Side-chain substitutions in a minibinder against a Thermoprotei DNA polymerase beta domain protein

The starting design was a helical minibinder of 68 residues, set against a region of a DNA polymerase beta domain protein from Thermoprotei. Its third helix made most of the contacts, lying across a mixture of hydrophobic and acidic side chains. Its second helix met the target's N-terminal helix, and the loop between the two reached toward the target's strands. All structures and binding effects described here were predicted by computation, and none was measured in an experiment.

Target sequence: MPTLVDLLLDVKRIRDRILNNIDYYLSRIKDVVLRLDPNAELMLIGSYVRGNFRPDSDVDVLIISDVYGDDPHKYVELVMSIIKEVGDDALLVFEFHVISRETYSEWYSKFIDIYRII

Starting binder sequence: MDKEEFKRVVKDVASKMGMTVTDEEIDYIRDEMGEEKLKKKLPESYELFVLRIMMKVALILKLRKAKQ

Modelled complex:
Amino acid sequence: MPTLVDLLLDVKRIRDRILNNIDYYLSRIKDVVLRLDPNAELMLIGSYVRGNFRPDSDVDVLIISDVYGDDPHKYVELVMSIIKEVGDDALLVFEFHVISRETYSEWYSKFIDIYRII
Amino acid sequence: MDKEEFKRVVKDVASKMGMTVTDEEIDYIRDEMGEEKLKKKLPESYELFVLRIMMKVALILKLRKAKQ
Repeated sequence: MPTLVDLLLDVKRIRDRILNNIDYYLSRIKDVVLRLDPNAELMLIGSYVRGNFRPDSDVDVLIISDVYGDDPHKYVELVMSIIKEVGDDALLVFEFHVISRETYSEWYSKFIDIYRII
Repeated sequence: MDKEEFKRVVKDVASKMGMTVTDEEIDYIRDEMGEEKLKKKLPESYELFVLRIMMKVALILKLRKAKQ
């Protein structure tokens, strides 16, 4: 029986590989999203940009898109397109938050204190 | 997401993947995801929150299946 320790080690190894190449992954994610919605905007938010990122933290990517925002069906469609390009292992590192521009404007100050445009 | 709801999510995803999971495995997956990931923190629908968790669970189960 494969041990749960083996699963943990695999997850850590994959995460480390992606994190060590994060700019490459972010560039490819951006390319996919902008190809599908040229008006979209992508931001890094959360602990990665705040400077308190832990080894088990996610990299939070905010995607502002009126095409894909605020709709569960469109969310799945967009995320599936992203992982088709970059591999589904990316979900071990990245957490995608996909919202409309209206939702971003209404809640901006409540959720984002620090961000970085991608 | 509480422990009982998470258990249902993992079993549902596993079933759709043709897998079975033990309670020990479910607890381990929950620990790997971490409590912060299982809290809804954004003004998104609960459905979107659950979908994010399901997709990460599916990936973890895929990695486990590959080791078998």

Each design was made from the best one so far, called the baseline, and compared with it. Substitutions are always in the binder, and target residues are identified as such.

The first design, Lys56→Leu, replaced a third-helix lysine that formed a salt bridge with target Asp58. In the prediction, it likely disfavored complex formation, and the baseline stood. The variant could not be placed reliably on the target. Leucine cannot pair with a carboxylate, so loss of the salt bridge was a plausible cause.

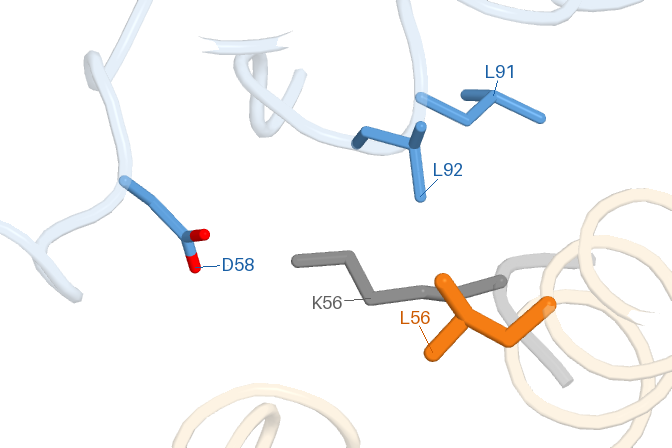
Lys56→Leu near target Asp58, Leu91 and Leu92, with the old side chain gray, the new one orange and target residues blue. Dashes in these pictures mark polar contacts in a single prediction; the discussion ignores those that don't recur across predictions.

Tyr28→Leu + Arg52→Leu changed two helices at once. Tyr28, in the second, rested on target Leu4, while Arg52, in the third, lay against target Tyr75 and paired with target Glu95. The modelled interaction lost strength against the baseline. No dependable arrangement of the complex emerged, and neither substitution could be blamed individually.

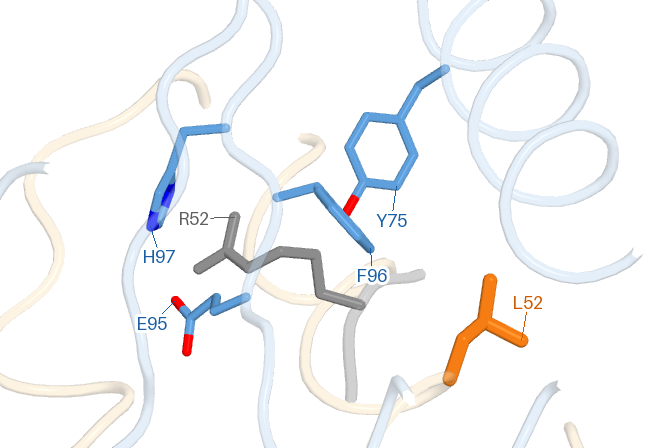
Arg52→Leu, laid onto the earlier design's pose, with target Tyr75, Glu95, Phe96 and His97.

Glu24→Met altered a second-helix residue that only grazed target Leu4. It seemed not to matter for predicted binding and was not kept. The methionine reached target Met1, but binder Met55 lost contact with target Leu91, so the two changes may have cancelled.

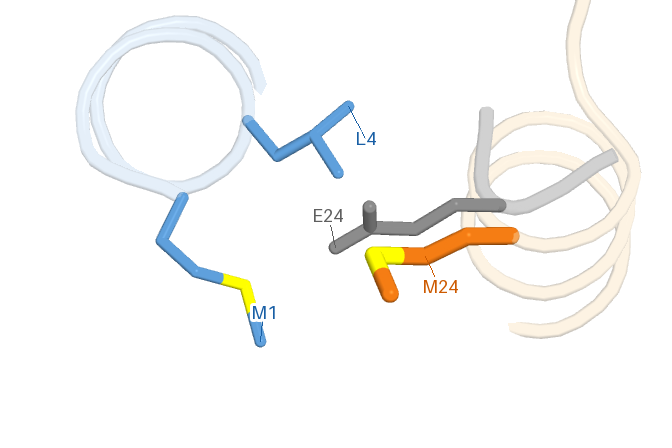
Glu24→Met beside target Met1 and Leu4.

Glu32→Met replaced a second-helix glutamate lying against target Leu8 and Val11. With it adopted, the target was expected to be held more tightly, and this design became the baseline. Met32 settled against target Leu7 and Leu8. Burying a carboxylate among hydrophobic groups strips away its water and offers no partner in return, so a flexible, nonpolar side chain probably suited this patch better.

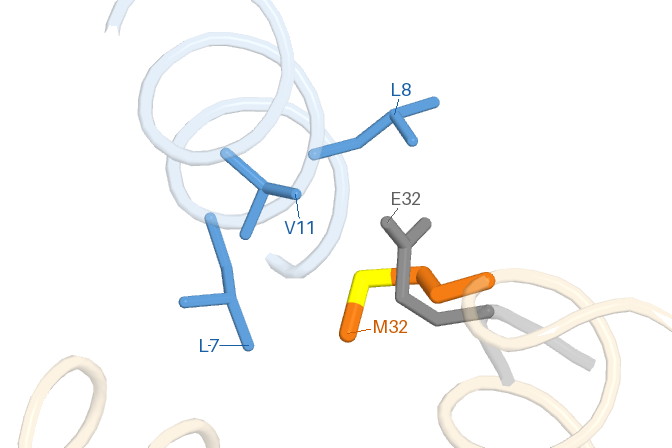
Glu32→Met beside target Leu7, Leu8 and Val11.

Leu59→Asn changed a third-helix leucine that touched target Asp88, Asp89, Leu91 and Leu92. The variant's computed affinity was lower than the baseline's, so leucine stayed. Asparagine retained only the contact with target Leu92. Its polar amide was presumably a poor match for the target leucines there.

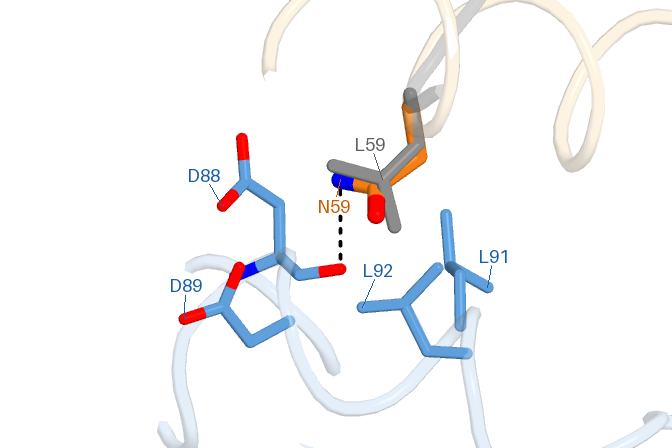
Leu59→Asn with target Asp88, Asp89, Leu91 and Leu92.

Next came Tyr28→Phe + Arg64→Leu. In the baseline, Tyr28 touched target Leu4 and Leu8 and hydrogen-bonded to the backbone of the former, while Arg64, in the third helix, lay against target Met1. As I read the prediction, the pair was a large gain for binding, and both were carried forward. Phe28 contacted target Met1, Leu4 and Leu8, and Leu64 met target Leu7. Binder Met32 added target Val11, although binder Met55 lost target Leu91. A more continuous nonpolar surface against the target's N-terminal helix may have outweighed the lost hydrogen bond, but the credit could not be divided between the substitutions.

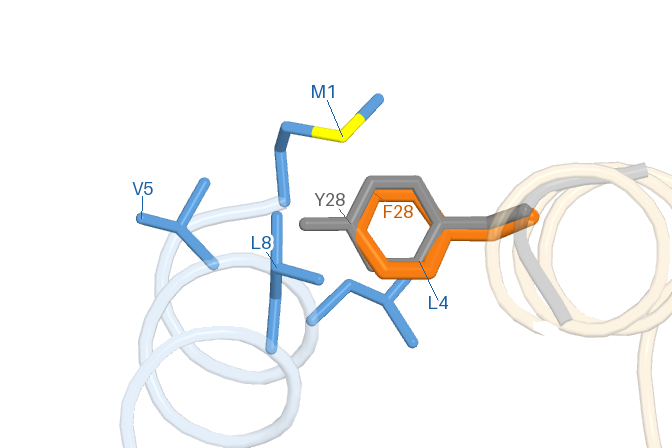
Tyr28→Phe with target Met1, Leu4, Val5 and Leu8.

Gln68→Thr changed the binder's last residue, which brushed target Thr3. The model suggested that it left complex formation unaffected, and it was not retained. Threonine made the same faint contact, as might be expected at the edge of an interface.

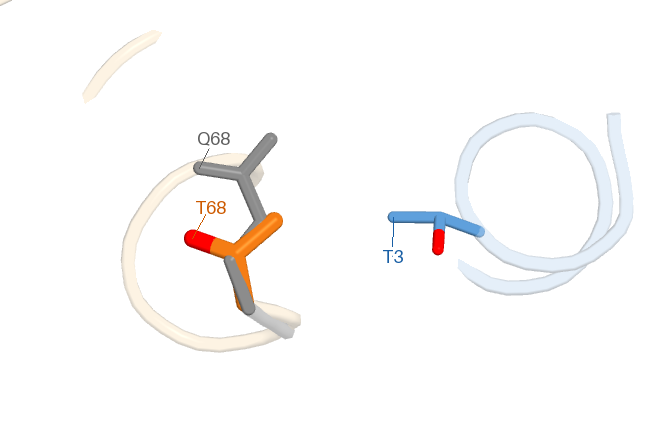
Gln68→Thr beside target Thr3.

Arg52→Asn shortened a side chain that touched target Tyr75 and His97 and formed a salt bridge with target Glu95. The predicted interaction kept about the strength of the baseline, which stayed in place. Asn52 hydrogen-bonded to target Tyr75 and Glu95. In the binder's loop, Pro43 and the backbone of Glu44 engaged target Tyr108, though Glu44 also approached the like charge of target Glu95. The new contacts may have compensated for the salt bridge.

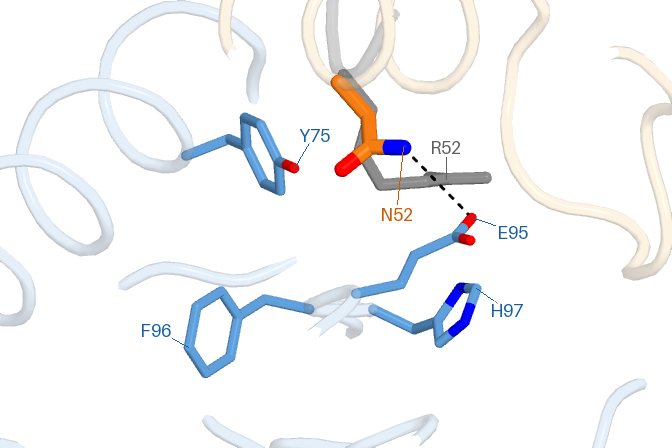
Arg52→Asn with target Tyr75, Glu95, Phe96 and His97.

Phe28→Trp enlarged the ring that sat among target Met1, Leu4 and Leu8. It seemed to hurt predicted binding and was dropped. Tryptophan held only target Leu4. Binder Glu25 lost that same leucine and binder Lys37 lost its salt bridge with target Asp58, although binder Pro43 gained target Tyr108. The indole was probably too bulky for the site and shifted the binder.

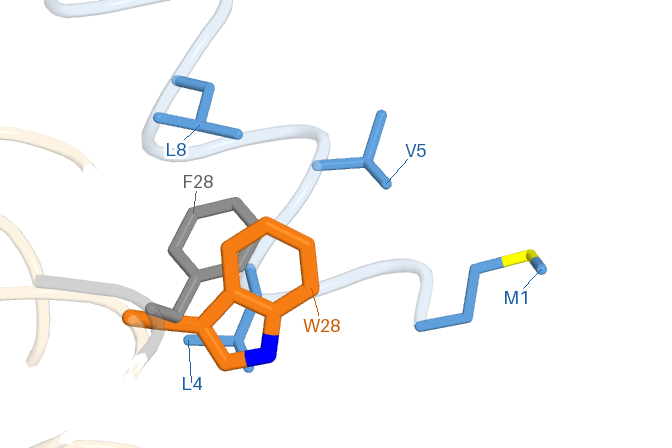
Phe28→Trp with target Met1, Leu4, Val5 and Leu8.

Glu44→Ser removed a charge from a loop residue that scarcely reached target His97. Had it been adopted, the target would have been held about equally tightly, according to the model. Serine lay against target Trp107, a contact that apparently added little.

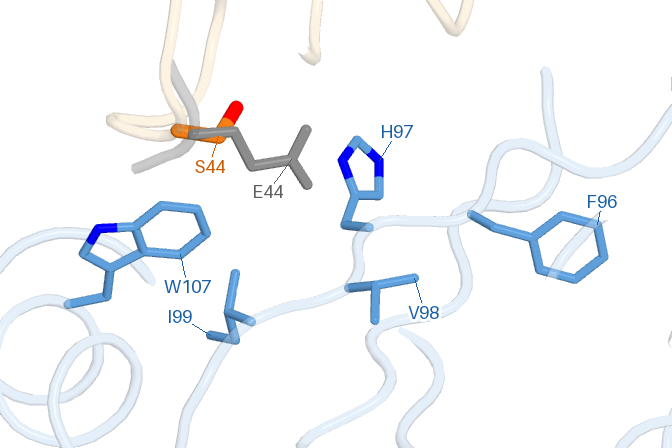
Glu44→Ser with target Phe96, His97, Val98, Ile99 and Trp107.

Lys41→Arg exchanged one positive side chain for another at a loop position with no persistent target contact. Predicted affinity was similar to the baseline's, and lysine stayed. Arginine found no lasting partner either, and a new contact between binder Pro43 and target Tyr108 brought no evident benefit.

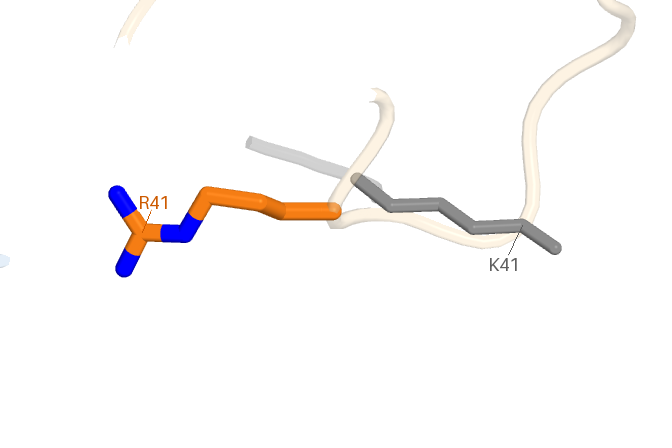
Lys41→Arg, with no target residue near enough to be drawn.

Leu63→Ile reshaped a third-helix side chain that rested on target Leu92. I read this as a non-event for predicted binding, and the baseline was unchanged. Ile63 contacted target Leu7 instead, and binder Ile60 also reached that residue. Hydrophobic contacts seemed to have been traded for others of similar value.

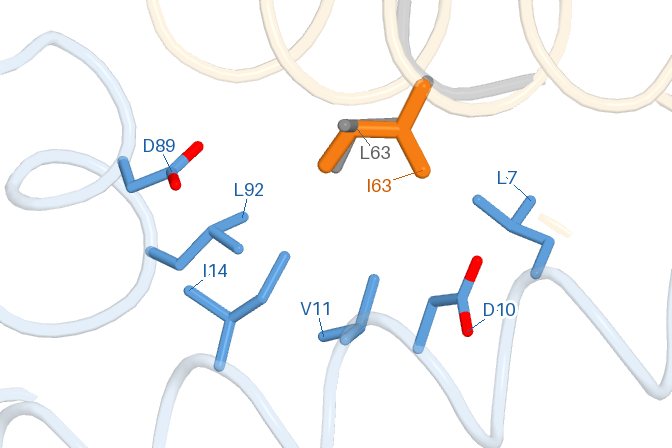
Leu63→Ile with target Leu7, Asp10, Val11, Ile14, Asp89 and Leu92.

Glu47→Val + Ile60→Leu altered two third-helix residues. Glu47 lay against target Pro72, and Ile60 lightly touched target Leu7 and Leu92. The pair likely disfavored complex formation in the model and was set aside. Val47 still met target Pro72, while Leu60 only skimmed target Leu7, Val11 and Leu92. Elsewhere, binder Phe28 gained target Leu7 and binder Pro43 gained target Tyr108, but binder Glu25 lost target Leu4. These contacts did not explain the result.

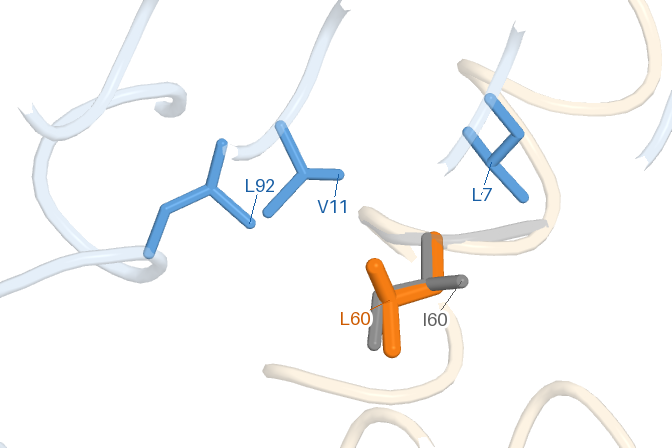
Ile60→Leu with target Leu7, Val11 and Leu92.

Leu59→Val shortened the side chain lying against target Asp88, Asp89, Leu91 and Leu92. The computed interaction gained strength, making this design the new baseline. Valine kept all those neighbors except target Asp89, and binder Leu63 came away from target Leu92. Fewer contacts did not by themselves explain a gain. Perhaps a compact side chain fitted more easily while remaining, unlike asparagine, nonpolar.

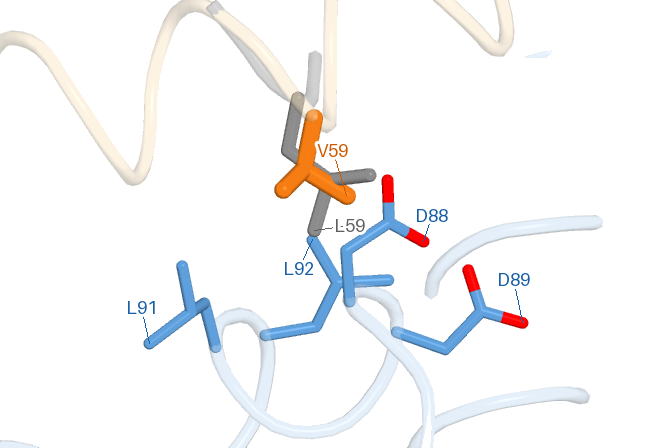
Leu59→Val with target Asp88, Asp89, Leu91 and Leu92.

Met32→Glu put the starting residue back where methionine touched target Leu7, Leu8 and Val11. It seemed to hurt modelled binding, so methionine stayed. Glutamate made only marginal contact with target Leu8 and Val11, and binder Lys67 lost target Leu7. Gains elsewhere, including a salt bridge from binder Lys37 to target Glu95, evidently did not compensate. This supported the inference that position 32 favored a nonpolar residue.

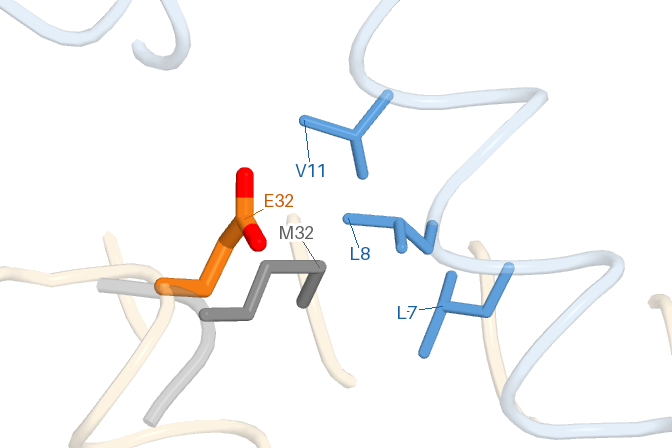
Met32→Glu beside target Leu7, Leu8 and Val11.

Met32→Arg + Val59→Ile replaced that same methionine along with the valine touching target Asp88, Leu91 and Leu92. Had the pair been adopted, the predicted hold on the target would have been far weaker. Arg32 had no stable target contact, whereas Ile59 kept all of valine's partners. Binder Glu25 lost target Leu4, and binder Lys67 lost target Leu7. A charge facing the hydrophobic patch was the likelier cause, though neither substitution was tested alone.

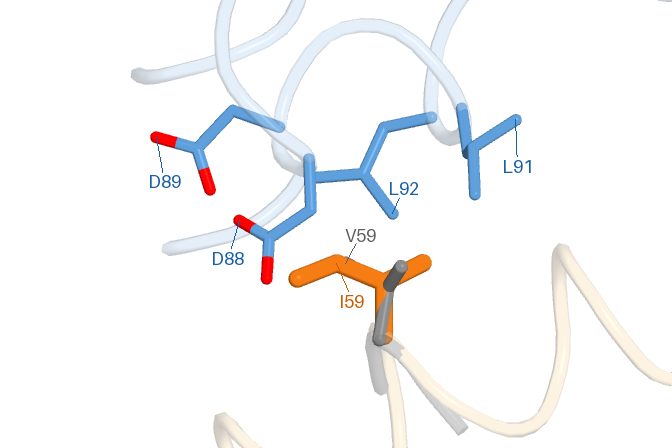
Val59→Ile with target Asp88, Asp89, Leu91 and Leu92.

Arg52→His + Lys67→His changed two basic residues of the third helix. Arg52 touched target Tyr75 and paired with target Glu95, while Lys67 touched target Asp6 and Leu7 and paired with target Asp10. The modelled interaction roughly kept the baseline's strength, and neither substitution was taken forward. His52 lay against target Glu95, and His67 touched target Asp6 and hydrogen-bonded to target Asp10. Binder Glu44 gained hydrogen bonds to target His97 and Tyr108 while nearing the negative charge of target Glu95. Hydrogen bonds may again have stood in for salt bridges.

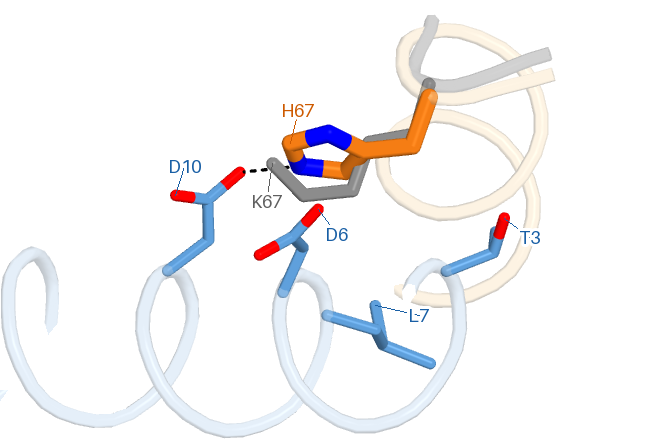
Lys67→His with target Thr3, Asp6, Leu7 and Asp10.

Leu48→Thr placed a smaller, partly polar residue in the third helix, where leucine contacted target Pro72 and Tyr75. By my reading it was a gain for predicted binding, and it entered the baseline. Thr48 kept only target Tyr75. Binder Lys41 formed a salt bridge with target Glu95, binder Pro43 exchanged target Phe111 for Thr103, and binder Met55 reached target Val76, while binder Leu42 left target His97. Reduced bulk may have let the neighboring helix and loop settle more favorably.

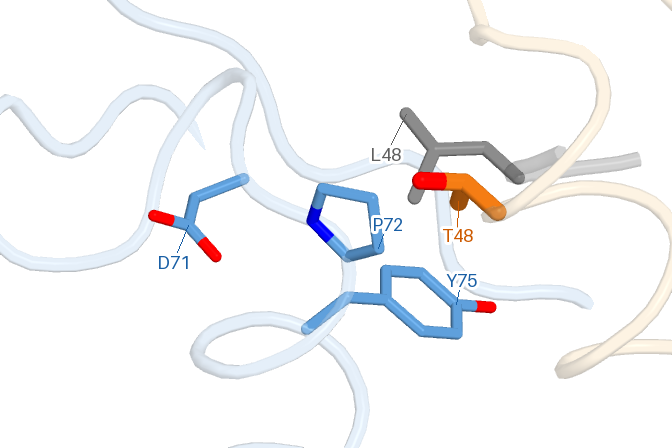
Leu48→Thr with target Asp71, Pro72 and Tyr75.

Thr48→Gly + Lys62→Tyr removed the side chain touching target Tyr75 and replaced a third-helix lysine that formed salt bridges with target Asp88 and Asp89. In the prediction, the pair likely disfavored complex formation, and it was not kept. Gly48 hardly reached target Pro72, Tyr62 found no regular partner, and binder Lys67 lost its packing against target Asp6, Leu7 and Asp10. New contacts, including a hydrogen bond from binder Glu47 to target His73, did not make up the difference. The missing salt bridges, glycine's tendency to loosen helices, or both could have been responsible.

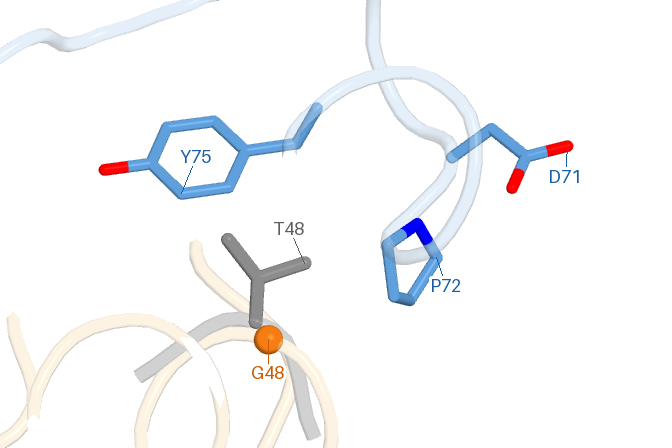
Thr48→Gly with target Asp71, Pro72 and Tyr75.

The best design overall carried Tyr28→Phe + Glu32→Met + Leu48→Thr + Leu59→Val + Arg64→Leu. It was predicted to bind far better than the start, and its interface was modelled with confidence.

Final binder sequence: MDKEEFKRVVKDVASKMGMTVTDEEIDFIRDMMGEEKLKKKLPESYETFVLRIMMKVAVILKLLKAKQ

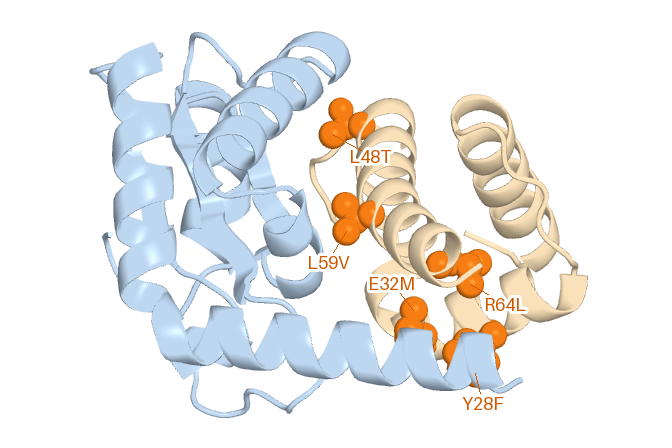
The whole final complex, with the target pale blue, the binder pale orange and side chains that differ from the start as orange spheres.

For this target, the predictions favored a nonpolar face against the N-terminal helix, with binder Phe28, Met32 and Leu64 covering target Leu4, Leu7, Leu8 and Val11. The evidence was clearest for Met32, since Phe28 and Leu64 were introduced together. Along the binder's third helix they favored compact side chains: valine at 59 against target Leu91 and Leu92, and threonine at 48 against target Tyr75, with binder Leu51 and Met55 supplying hydrophobic contact between them.

Around these patches, the favored design met the target's acids with positive side chains: binder Lys37 and Lys56 at target Asp58, binder Lys41 and Arg52 at target Glu95, binder Lys62 at target Asp88 and Asp89, and binder Lys67 at target Asp10. Polar replacements were tolerated at 52 and 67, and the substitutions tried at 24, 41, 44, 63 and 68 made little difference. The predictions argued against a charge at 32, tryptophan at 28, asparagine at 59 and leucine at 56. They also disfavored Tyr28→Leu + Arg52→Leu, Glu47→Val + Ile60→Leu and Thr48→Gly + Lys62→Tyr, each judged only as a pair.